The starting design is a nanobody directed at the addiction module toxin RelE.

Target: MSEPPDPDFYTIEVEPEVRTWLATLSLPDYRAAERFADRLAIDGPAMPFPLASHLGDGLRELRIGPMRVTYWFAPQRRAVLLTVFRKTRMRERDEVLRAQRARKLCEAEHTPADEHALYSRDEEA

Starting nanobody: DVQLQASGGGSVQAGGSLRLSCVASQNLKQFKSVGWYRQVPGSQRERVALIYGDIPKYAGSVEGRFTISRDNAKNSIYLQMNNLKPEDSAVYYCRAGSRNGYWGQGTQVTVSS

Folding the sequences together gives this model.
């Protein structure tokens, strides 16, 4: 059994909001979303506009029809899907702020200083 | 626990073709990712090809010459290798899964000029 992680693609993780949203989709809509996540796993940061775009401060979004799924790249080649919203002009700034707060909470949960300081051979700090 | 059995290696002249097969002991479809890697003595194992979902990806050195495929009904992963070159000589390993994935035992490919 192999132990090393595969350095050639990203692991896709989903926060509860995104997991719940995925569970509500029809099968065709779910498969469309799945293909975006699969492309993200393969391309990582190189995933091209207009499939993905930057929202600032390390936050990005997948552009799945009218839906936006926000995400960020966490250490150890992970892409974490944080929030989901329907694109509208009226709520876009609030959604970016909400996603930034979700990212900060996600980052705090995954990289507590004591746990990752003990792993001093990593370069993520 | 999944076991992978790789086969199809052998000796071939440059320009020839080989098809590698890898059979999983159970339910291959549970794995989002499958792939083929190769290793020459003294080097680290390198990825040759993978499928993630239904999206294939290849190392640049084999693109256009190799084709990866999977058949979940037969629990099998394949690598069609065309226009083989001496630098393709290596032990080829199949893999199922990504994190904590499973490896086959390898099959030797030797390409002579």
């Amino acid at each position: 059994m192999s132990e090393p992680p595969d350095p050639d693609f990203y692991t896709i993780e989903v926060e509860p909001e995104v997991r719940t949203w995925l569970a509500t989709l029809s099968l065709p809509d779910y498969r469309a979303a799945e293909r975006f996540a699969d492309r993200l796993a393969i391309d990582g940061p190189a995933m091209p506009f207009p499939l993905a775009s930057h929202l600032g401060d390390g936050l990005r979004e997948l552009r799945i029809g009218p839906m936006r799924v926000t995400y960020w790249f966490a250490p150890q080649r992970r892409a974490v899907l944080l929030t989901v919203f329907r694109k509208t002009r009226m709520r876009e700034r609030d959604e970016v702020l909400r996603a930034q707060r979700a990212r900060k909470l996600c980052e705090a949960e995954h990289t507590p200083a004591d746990e990752h300081a003990l792993y001093s051979r990593d370069e993520e700090a | 626990d999944v076991q992978l059995q790789a086969s199809g290696g052998g000796s071939v002249q440059a320009g020839g073709s080989l098809r590698l097969s890898c059979v999983a002991s159970q339910n291959l479809k549970q794995f989002k990712s499958v792939g083929w890697y190769r290793q020459v003595p003294g080097s680290q194992r390198e990825r040759v090809a993978l499928i993630y979902g239904d999206i294939p990806k290849y190392a640049g050195s084999v693109e256009g010459r190799f084709t990866i495929s999977r058949d979940n009904a037969k629990n099998s992963i394949y690598l069609q290798m065309n226009n083989l070159k001496p630098e393709d000589s290596a032990v080829y390993y199949c893999r199922a899964g990504s994190r904590n994935g499973y490896w086959g035992q390898g099959t030797q490919v030797t390409v002579s000029s």

Residues are numbered sequentially along each chain, without an antibody numbering scheme. All structures and binding changes here are computed, and none has been confirmed by experiment.

The nanobody gathers Ser33 (CDR1), Leu50 and Tyr52 (CDR2) and Ser98 (CDR3) around a target loop residue, Phe9. Its Tyr52, Ile55 and Lys57 lie along a target helix, meeting at Ile42. Salt bridges link binder Lys32 to target Glu34 and Asp38, binder Asp54 to target Arg35, and binder Arg95 to target Asp6. Each round makes substitutions in the baseline, the best nanobody so far, and is compared with it.

What does Tyr52Gln/Asp54Asn do, when Tyr52 covers target Phe9, Asp38, Ala41 and Ile42, and Asp54 pairs with target Arg35? Predicted binding is reduced, and the variant cannot be placed reliably. Losing nonpolar surface or losing the charge could be responsible. The baseline stays.

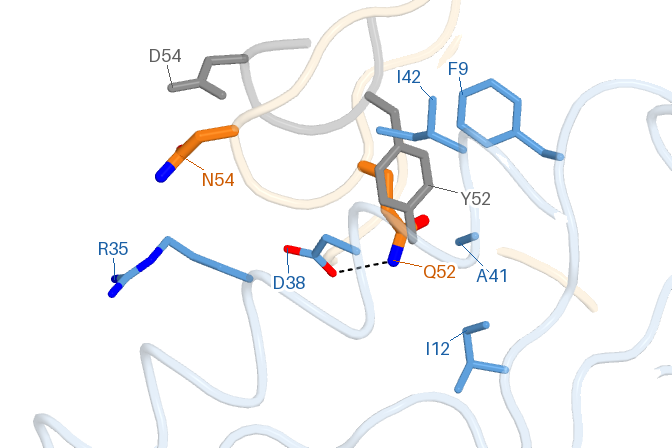
Tyr52Gln/Asp54Asn near target Phe9, Arg35, Asp38 and Ile42, with old side chains gray, new ones orange and target residues blue. Here and below, any dashes link polar atoms that lie close in one sampled model; a bond that most other predictions lack is treated as absent in the text.

How does Ser98Phe/Tyr102Glu fare in CDR3, where Ser98 touches target Phe9 and Tyr102 has no lasting partner? Predicted binding is essentially unchanged. In a shifted pose, Phe98 meets target Pro7 and Phe9, Glu102 stays free, and binder Ser33 leaves Phe9. Gain and loss may cancel, and neither substitution is kept.

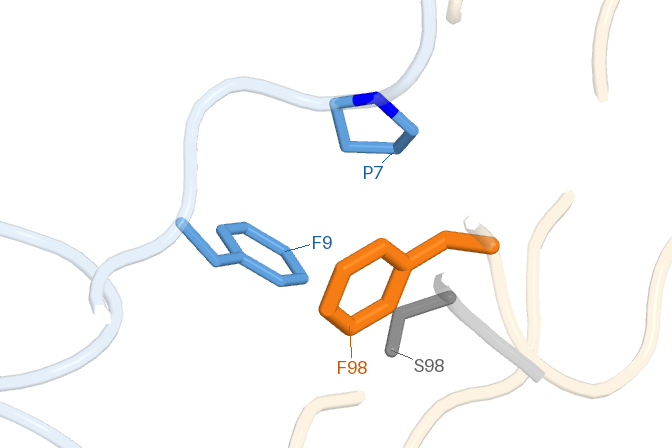
Ser98Phe beside target Pro7 and Phe9, with the old binder overlaid on the new pose.

What follows from Ile55Phe/Gly101Asp, given that Ile55 rests against target Asp38, Arg39 and Ile42, while Gly101 in CDR3 makes no steady contact? The modelled interface is about as good as before. The nanobody moves, Phe55 exchanges target Ile42 for Arg35, and Asp101 comes near the like-charged target Glu3. Neither is adopted.

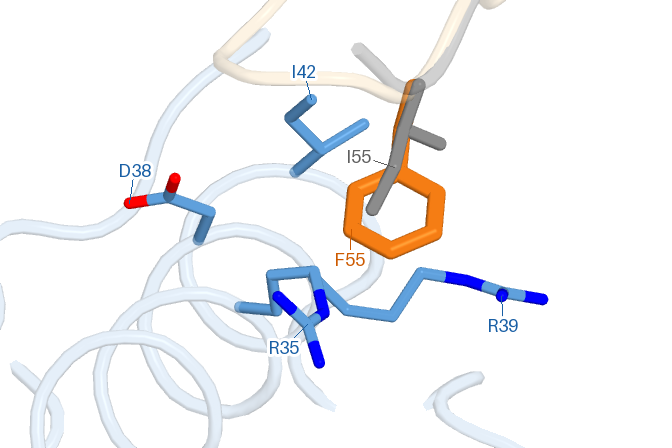
Ile55Phe with target Arg35, Asp38, Arg39 and Ile42, the old binder superimposed on the new pose.

What is the effect of Gly53Glu in CDR2, where the glycine only grazes target Asp38? It is predicted to destabilize the complex, and no dependable pose emerges. An acid beside Asp38 may be repelled, or the loop may need glycine's flexibility. Gly53 remains.

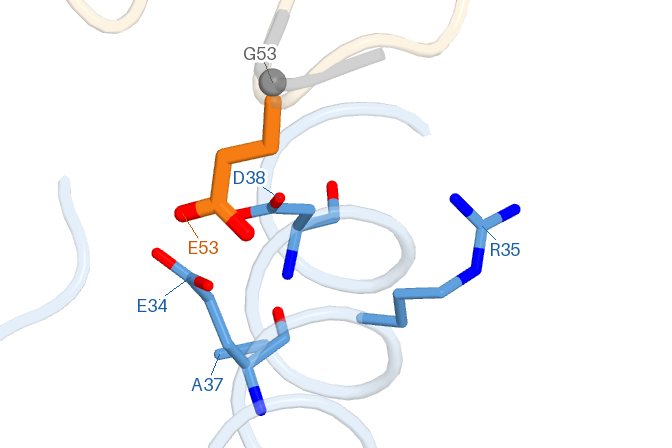
Gly53Glu near target Glu34, Arg35 and Asp38, with the variant overlaid on the earlier design's pose.

How does Ser33Ala/Tyr52Met compare, when both old residues touch target Phe9 and Tyr52 also reaches Asp38, Ala41 and Ile42? The modelled interface improves. Ala33 stays on Phe9, and Met52 keeps Phe9, Asp38 and Ile42. Binder Leu50 now reaches target Ile42, and binder Lys32 settles against target Glu34. Slimmer nonpolar side chains may allow a closer fit, though the credit cannot be divided here. This pair enters the baseline.

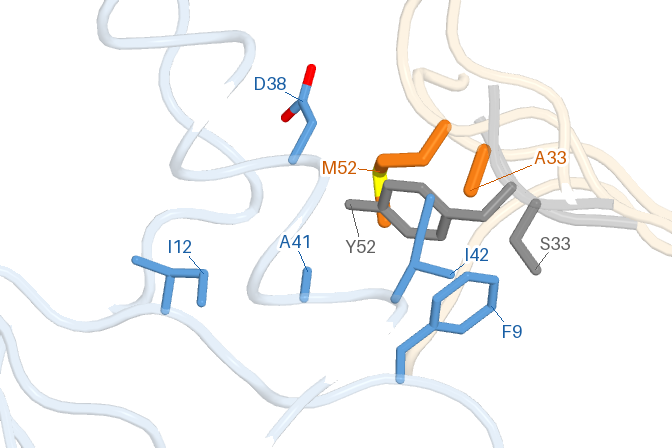
Ser33Ala/Tyr52Met among target Phe9, Asp38, Ala41 and Ile42.

What happens with Leu50Glu/Arg95His, where Leu50 contacts target Phe9 and Ile42, and Arg95 now bridges to target Asp6 and Asp8? The pair is computed to be unfavorable, with no trustworthy placement. Glutamate brings charge to a greasy patch, and mostly neutral histidine is a poor partner for acids, so either could contribute. Both are dropped.

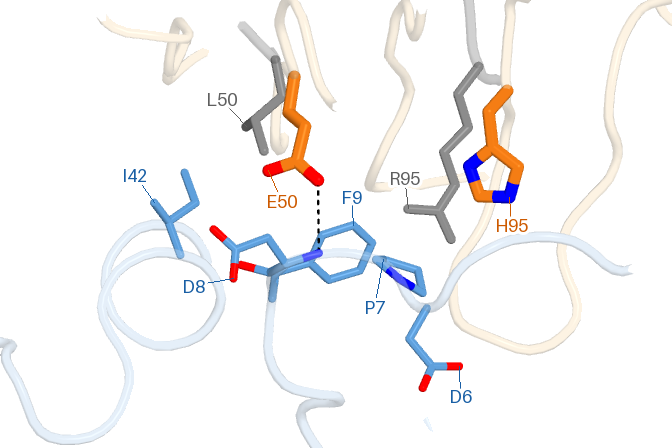
Leu50Glu/Arg95His with target Asp6, Asp8, Phe9 and Ile42.

What about Met52Lys/Ile55Asp, with Met52 against target Phe9, Asp38 and Ile42, and Ile55 against Arg35, Arg39 and Ile42? Predicted binding is sharply reduced, and the pose is uncertain. Although opposite charges lie nearby on the target, covering its nonpolar surface probably matters more. The baseline is retained.

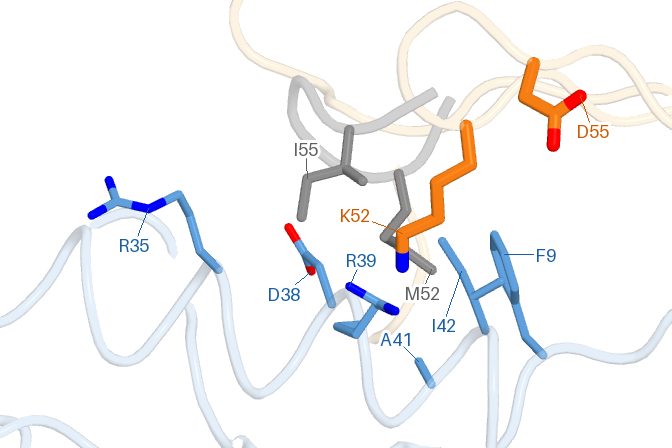
Met52Lys/Ile55Asp near target Phe9, Asp38, Arg39 and Ile42.

What does Asp54Gly do on its own, at the CDR2 residue that pairs with target Arg35? It is predicted to impair binding severely, leaving no reliable pose. The salt bridge likely anchors this loop, although glycine may also loosen the backbone. Asp54 stays.

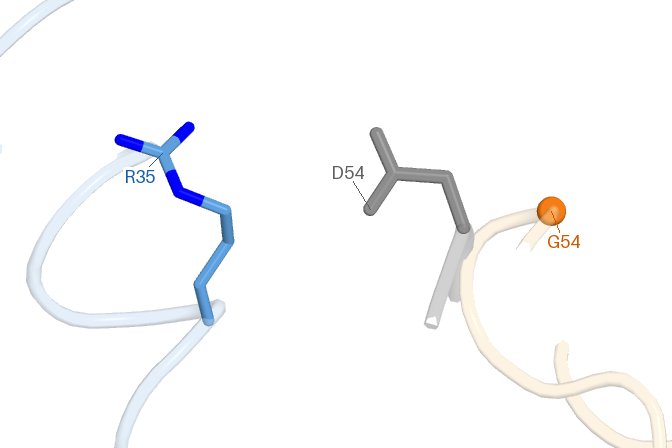
Asp54Gly opposite target Arg35.

How does Ser98Arg fare, given the serine's contact with target Phe9? It is predicted to stabilize the complex. Arg98 keeps Phe9 and hydrogen-bonds to the backbone of target Tyr10, so its longer reach plausibly helps. As the pose shifts, binder Lys57 bonds to the backbone of target Ile42, while binder Ile55 leaves that residue and Lys32 loses its packing against target Glu34. Arg98 is carried forward.

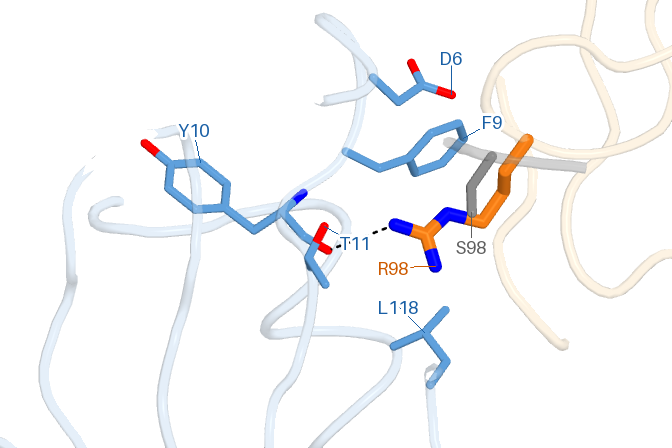
Ser98Arg beside target Phe9, Tyr10 and Thr11.

What comes of Met52Tyr/Ile55Leu, when Met52 lies on target Phe9, Asp38 and Ile42, and Ile55 on Asp38 and Arg39? The modelled interface deteriorates. Tyr52 adds target Ala41, and Leu55 trades Asp38 for Ile42. However, binder Asp54 ends up near the like-charged Asp38, and Lys57 loses its backbone hydrogen bond, suggesting that CDR2 sits less comfortably. The pair is set aside.

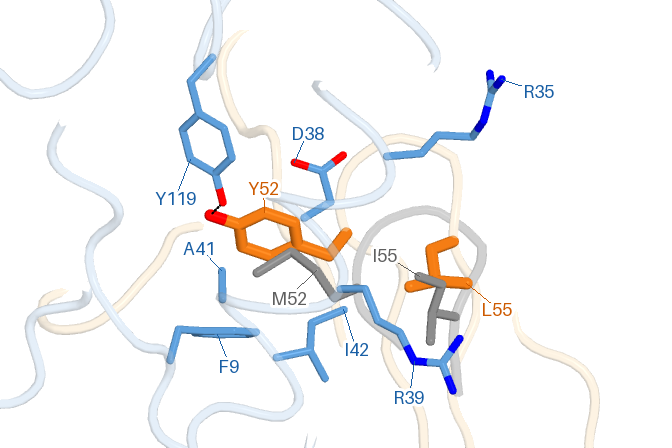
Met52Tyr/Ile55Leu with target Phe9, Asp38, Arg39, Ala41 and Ile42.

What does Arg99Asn do in CDR3, where the arginine forms a salt bridge with target Glu3 and its backbone bonds to target Asp6? Predicted binding is reduced. Asn99 merely brushes target Pro7, Phe9 and Thr11. The pose moves, breaking the links from binder Arg47 to target Asp8 and from binder Lys57 to the Ile42 backbone. A long, positive side chain seems better suited to these acidic surroundings, and Arg99 stays.

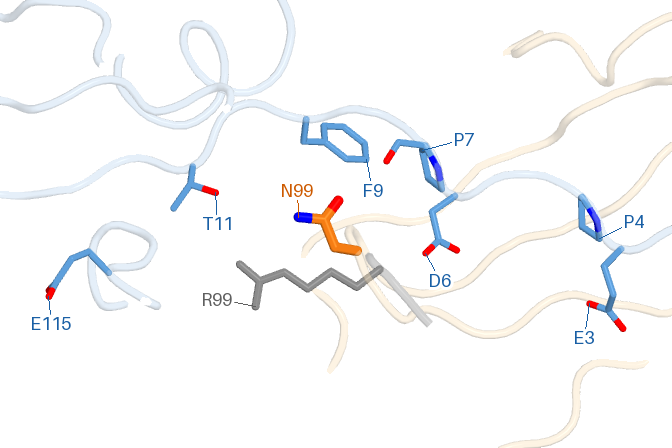
Arg99Asn near target Glu3, Asp6, Pro7, Phe9 and Thr11.

How does Lys32Arg/Met52Tyr compare, with Lys32 bridging target Glu34 and Asp38, and Met52 touching Phe9, Asp38 and Ile42? The combination is computed to be strongly unfavorable. Arg32 preserves the salt bridges and Tyr52 adds target Ala41, but binder Lys57 loses its hydrogen bond and approaches the positive target Arg39. Extra bulk may displace CDR2, though the contacts hardly explain so large a drop. Neither is kept.

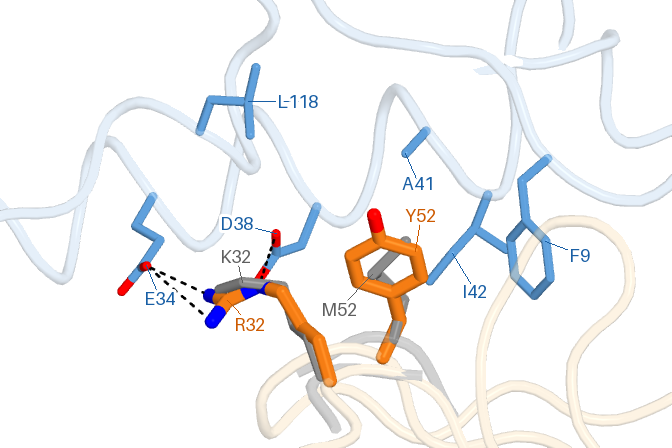
Lys32Arg/Met52Tyr with target Phe9, Glu34, Asp38 and Ile42.

What follows from Arg95Tyr/Arg98Tyr, when Arg95 pairs with target Asp6 and Asp8, and Arg98 holds Phe9 and the Tyr10 backbone? Predicted binding is improved. In a shifted pose, Tyr95 lies against target Pro7 and Phe9, while Tyr98 contacts Phe9 and Thr11 and bonds to the Ile12 backbone. In the framework, binder Tyr37 moves from target Asp8 to Pro7, and Arg45 meets target Pro5. Binder Ile55 regains target Ile42 as Lys57 loses its bond there. Ring packing apparently outweighs the lost salt bridges, and both tyrosines join the baseline.

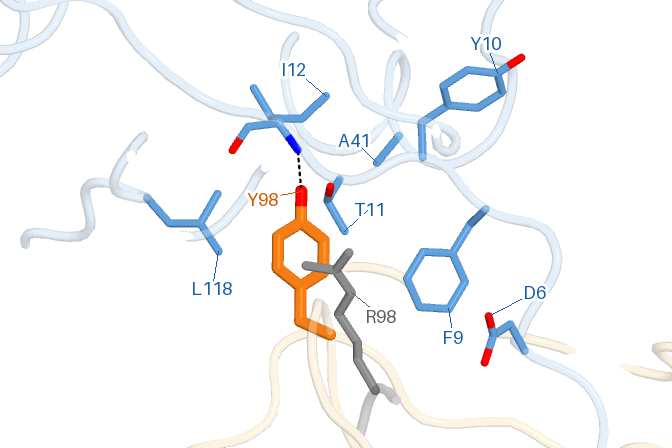
Arg98Tyr beside target Phe9, Tyr10, Thr11 and Ile12.

What does Met52Tyr do alone, now that the methionine touches target Phe9, Asp38, Ala41 and Ile42? The modelled interface deteriorates greatly. Tyr52 meets the same residues, but binder Tyr98 loses its packing with target Phe9 and Thr11, and binder Tyr37 leaves target Pro7. The rigid ring probably disturbs how its neighbors fit, a cost invisible in its own contacts. Met52 remains.

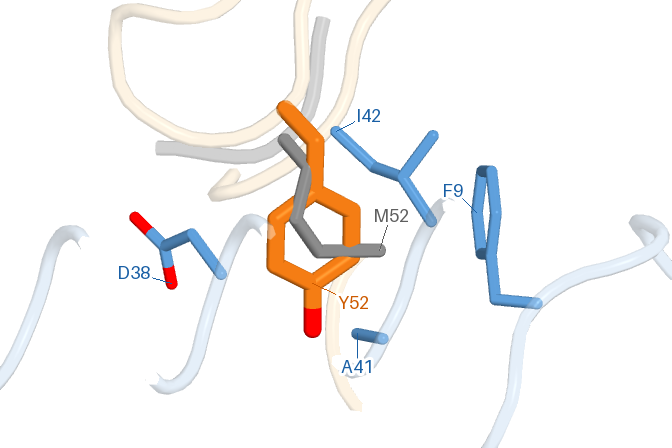
Met52Tyr among target Phe9, Asp38, Ala41 and Ile42.

What is the effect of Tyr95Asp, where the ring rests on target Pro7 and Phe9? It is predicted to destabilize the complex. The pose changes, with Asp95 touching target Pro4 instead. Binder Tyr37 slides from target Pro7 to Ser2, Glu3 and Pro4, and binder Arg47 loses target Asp8. A small acid likely suits neither the nonpolar patch nor its acidic neighbors, and it is not adopted.

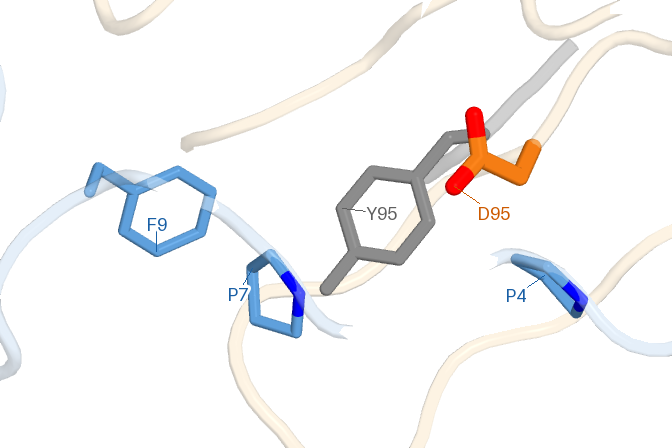
Tyr95Asp near target Pro4, Pro7 and Phe9.

How does Ala33Lys/Met52Phe fare, when both old residues contact target Phe9 and Met52 also spans Asp38, Ala41 and Ile42? Predicted binding is greatly reduced, and no convincing pose is found. Added bulk or a buried charge near Phe9 could be the cause. The baseline stands.

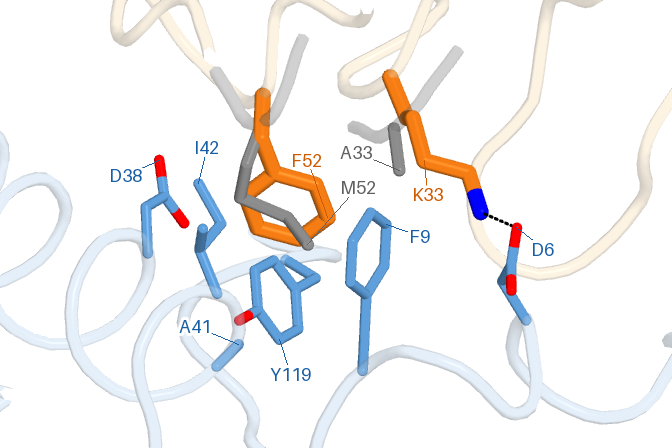
Ala33Lys/Met52Phe around target Phe9, Asp38, Ala41 and Ile42.

What about Leu50Met/Met52Phe, with Leu50 on target Phe9 and Met52 between Phe9 and the helix? This pair is predicted to impair binding heavily. Both new residues keep the old partners, yet salt bridges disappear between binder Arg47 and target Asp8, and between binder Arg99 and target Glu13. A changed fit at the center may spread outward, but neither substitution can be singled out. Both are discarded.

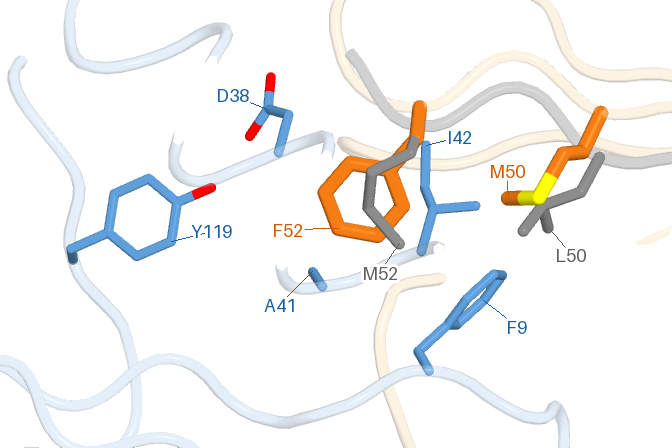
Leu50Met/Met52Phe with target Phe9, Asp38, Ala41 and Ile42.

What does Tyr95Phe do, removing the hydroxyl from the ring that touches target Pro7 and Phe9? It is computed to be favorable. Phe95 keeps those contacts, and binder Arg47 gains a hydrogen bond to the backbone of target Asp8. The hydroxyl had no evident partner, so the plain ring may be easier to bury. Phe95 is kept.

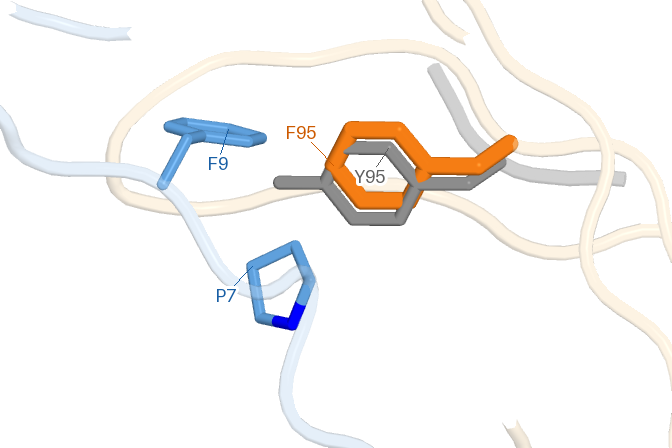
Tyr95Phe against target Pro7 and Phe9.

The best design overall therefore carries Ser33Ala/Tyr52Met/Arg95Phe/Ser98Tyr. Its predicted binding is far better than that of the start, with moderate confidence in the modelled interface.

Final nanobody: DVQLQASGGGSVQAGGSLRLSCVASQNLKQFKAVGWYRQVPGSQRERVALIMGDIPKYAGSVEGRFTISRDNAKNSIYLQMNNLKPEDSAVYYCFAGYRNGYWGQGTQVTVSS

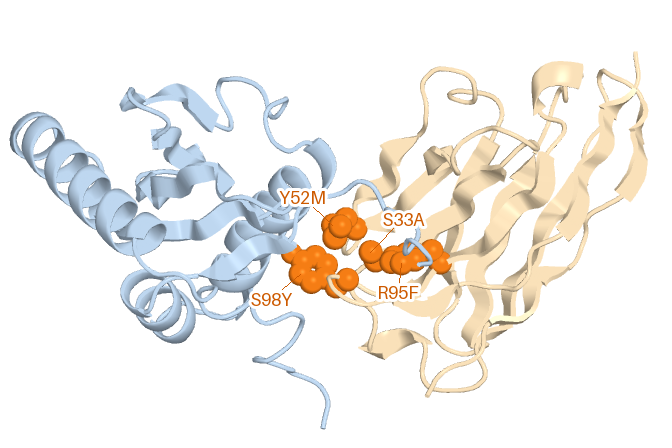
The final complex, with the target pale blue, the binder pale orange and side chains that differ from the start as orange spheres.

The predictions favor a snug, nonpolar enclosure of target Phe9. On the binder, that means small Ala33, aliphatic Leu50, flexible Met52 reaching to target Ile42, and a plain aromatic ring at 95 against target Pro7. Position 98 appears to benefit from a side chain long enough to touch Phe9 and bond to the nearby target backbone. Ala33 and Tyr98 arrived with other substitutions, so their individual worth is less certain. Binder Ile55 covers the helix, while framework Tyr37, Arg45, Arg47 and Trp103 hold the target loop from Pro5 to Asp8.

Around this core, the modelled interface favors complementary charges: binder Lys32 with target Glu34 and Asp38, binder Asp54 with target Arg35, binder Lys57 with target Asp43, and binder Arg99 with target Glu13 and Glu115. The predictions argue against an aromatic ring at binder position 52, an acid at 53 or 95, and removing the charge at 54 or 99. Charged residues at 33, 50, 52 and 55 also look unpromising, although they were tried only in pairs.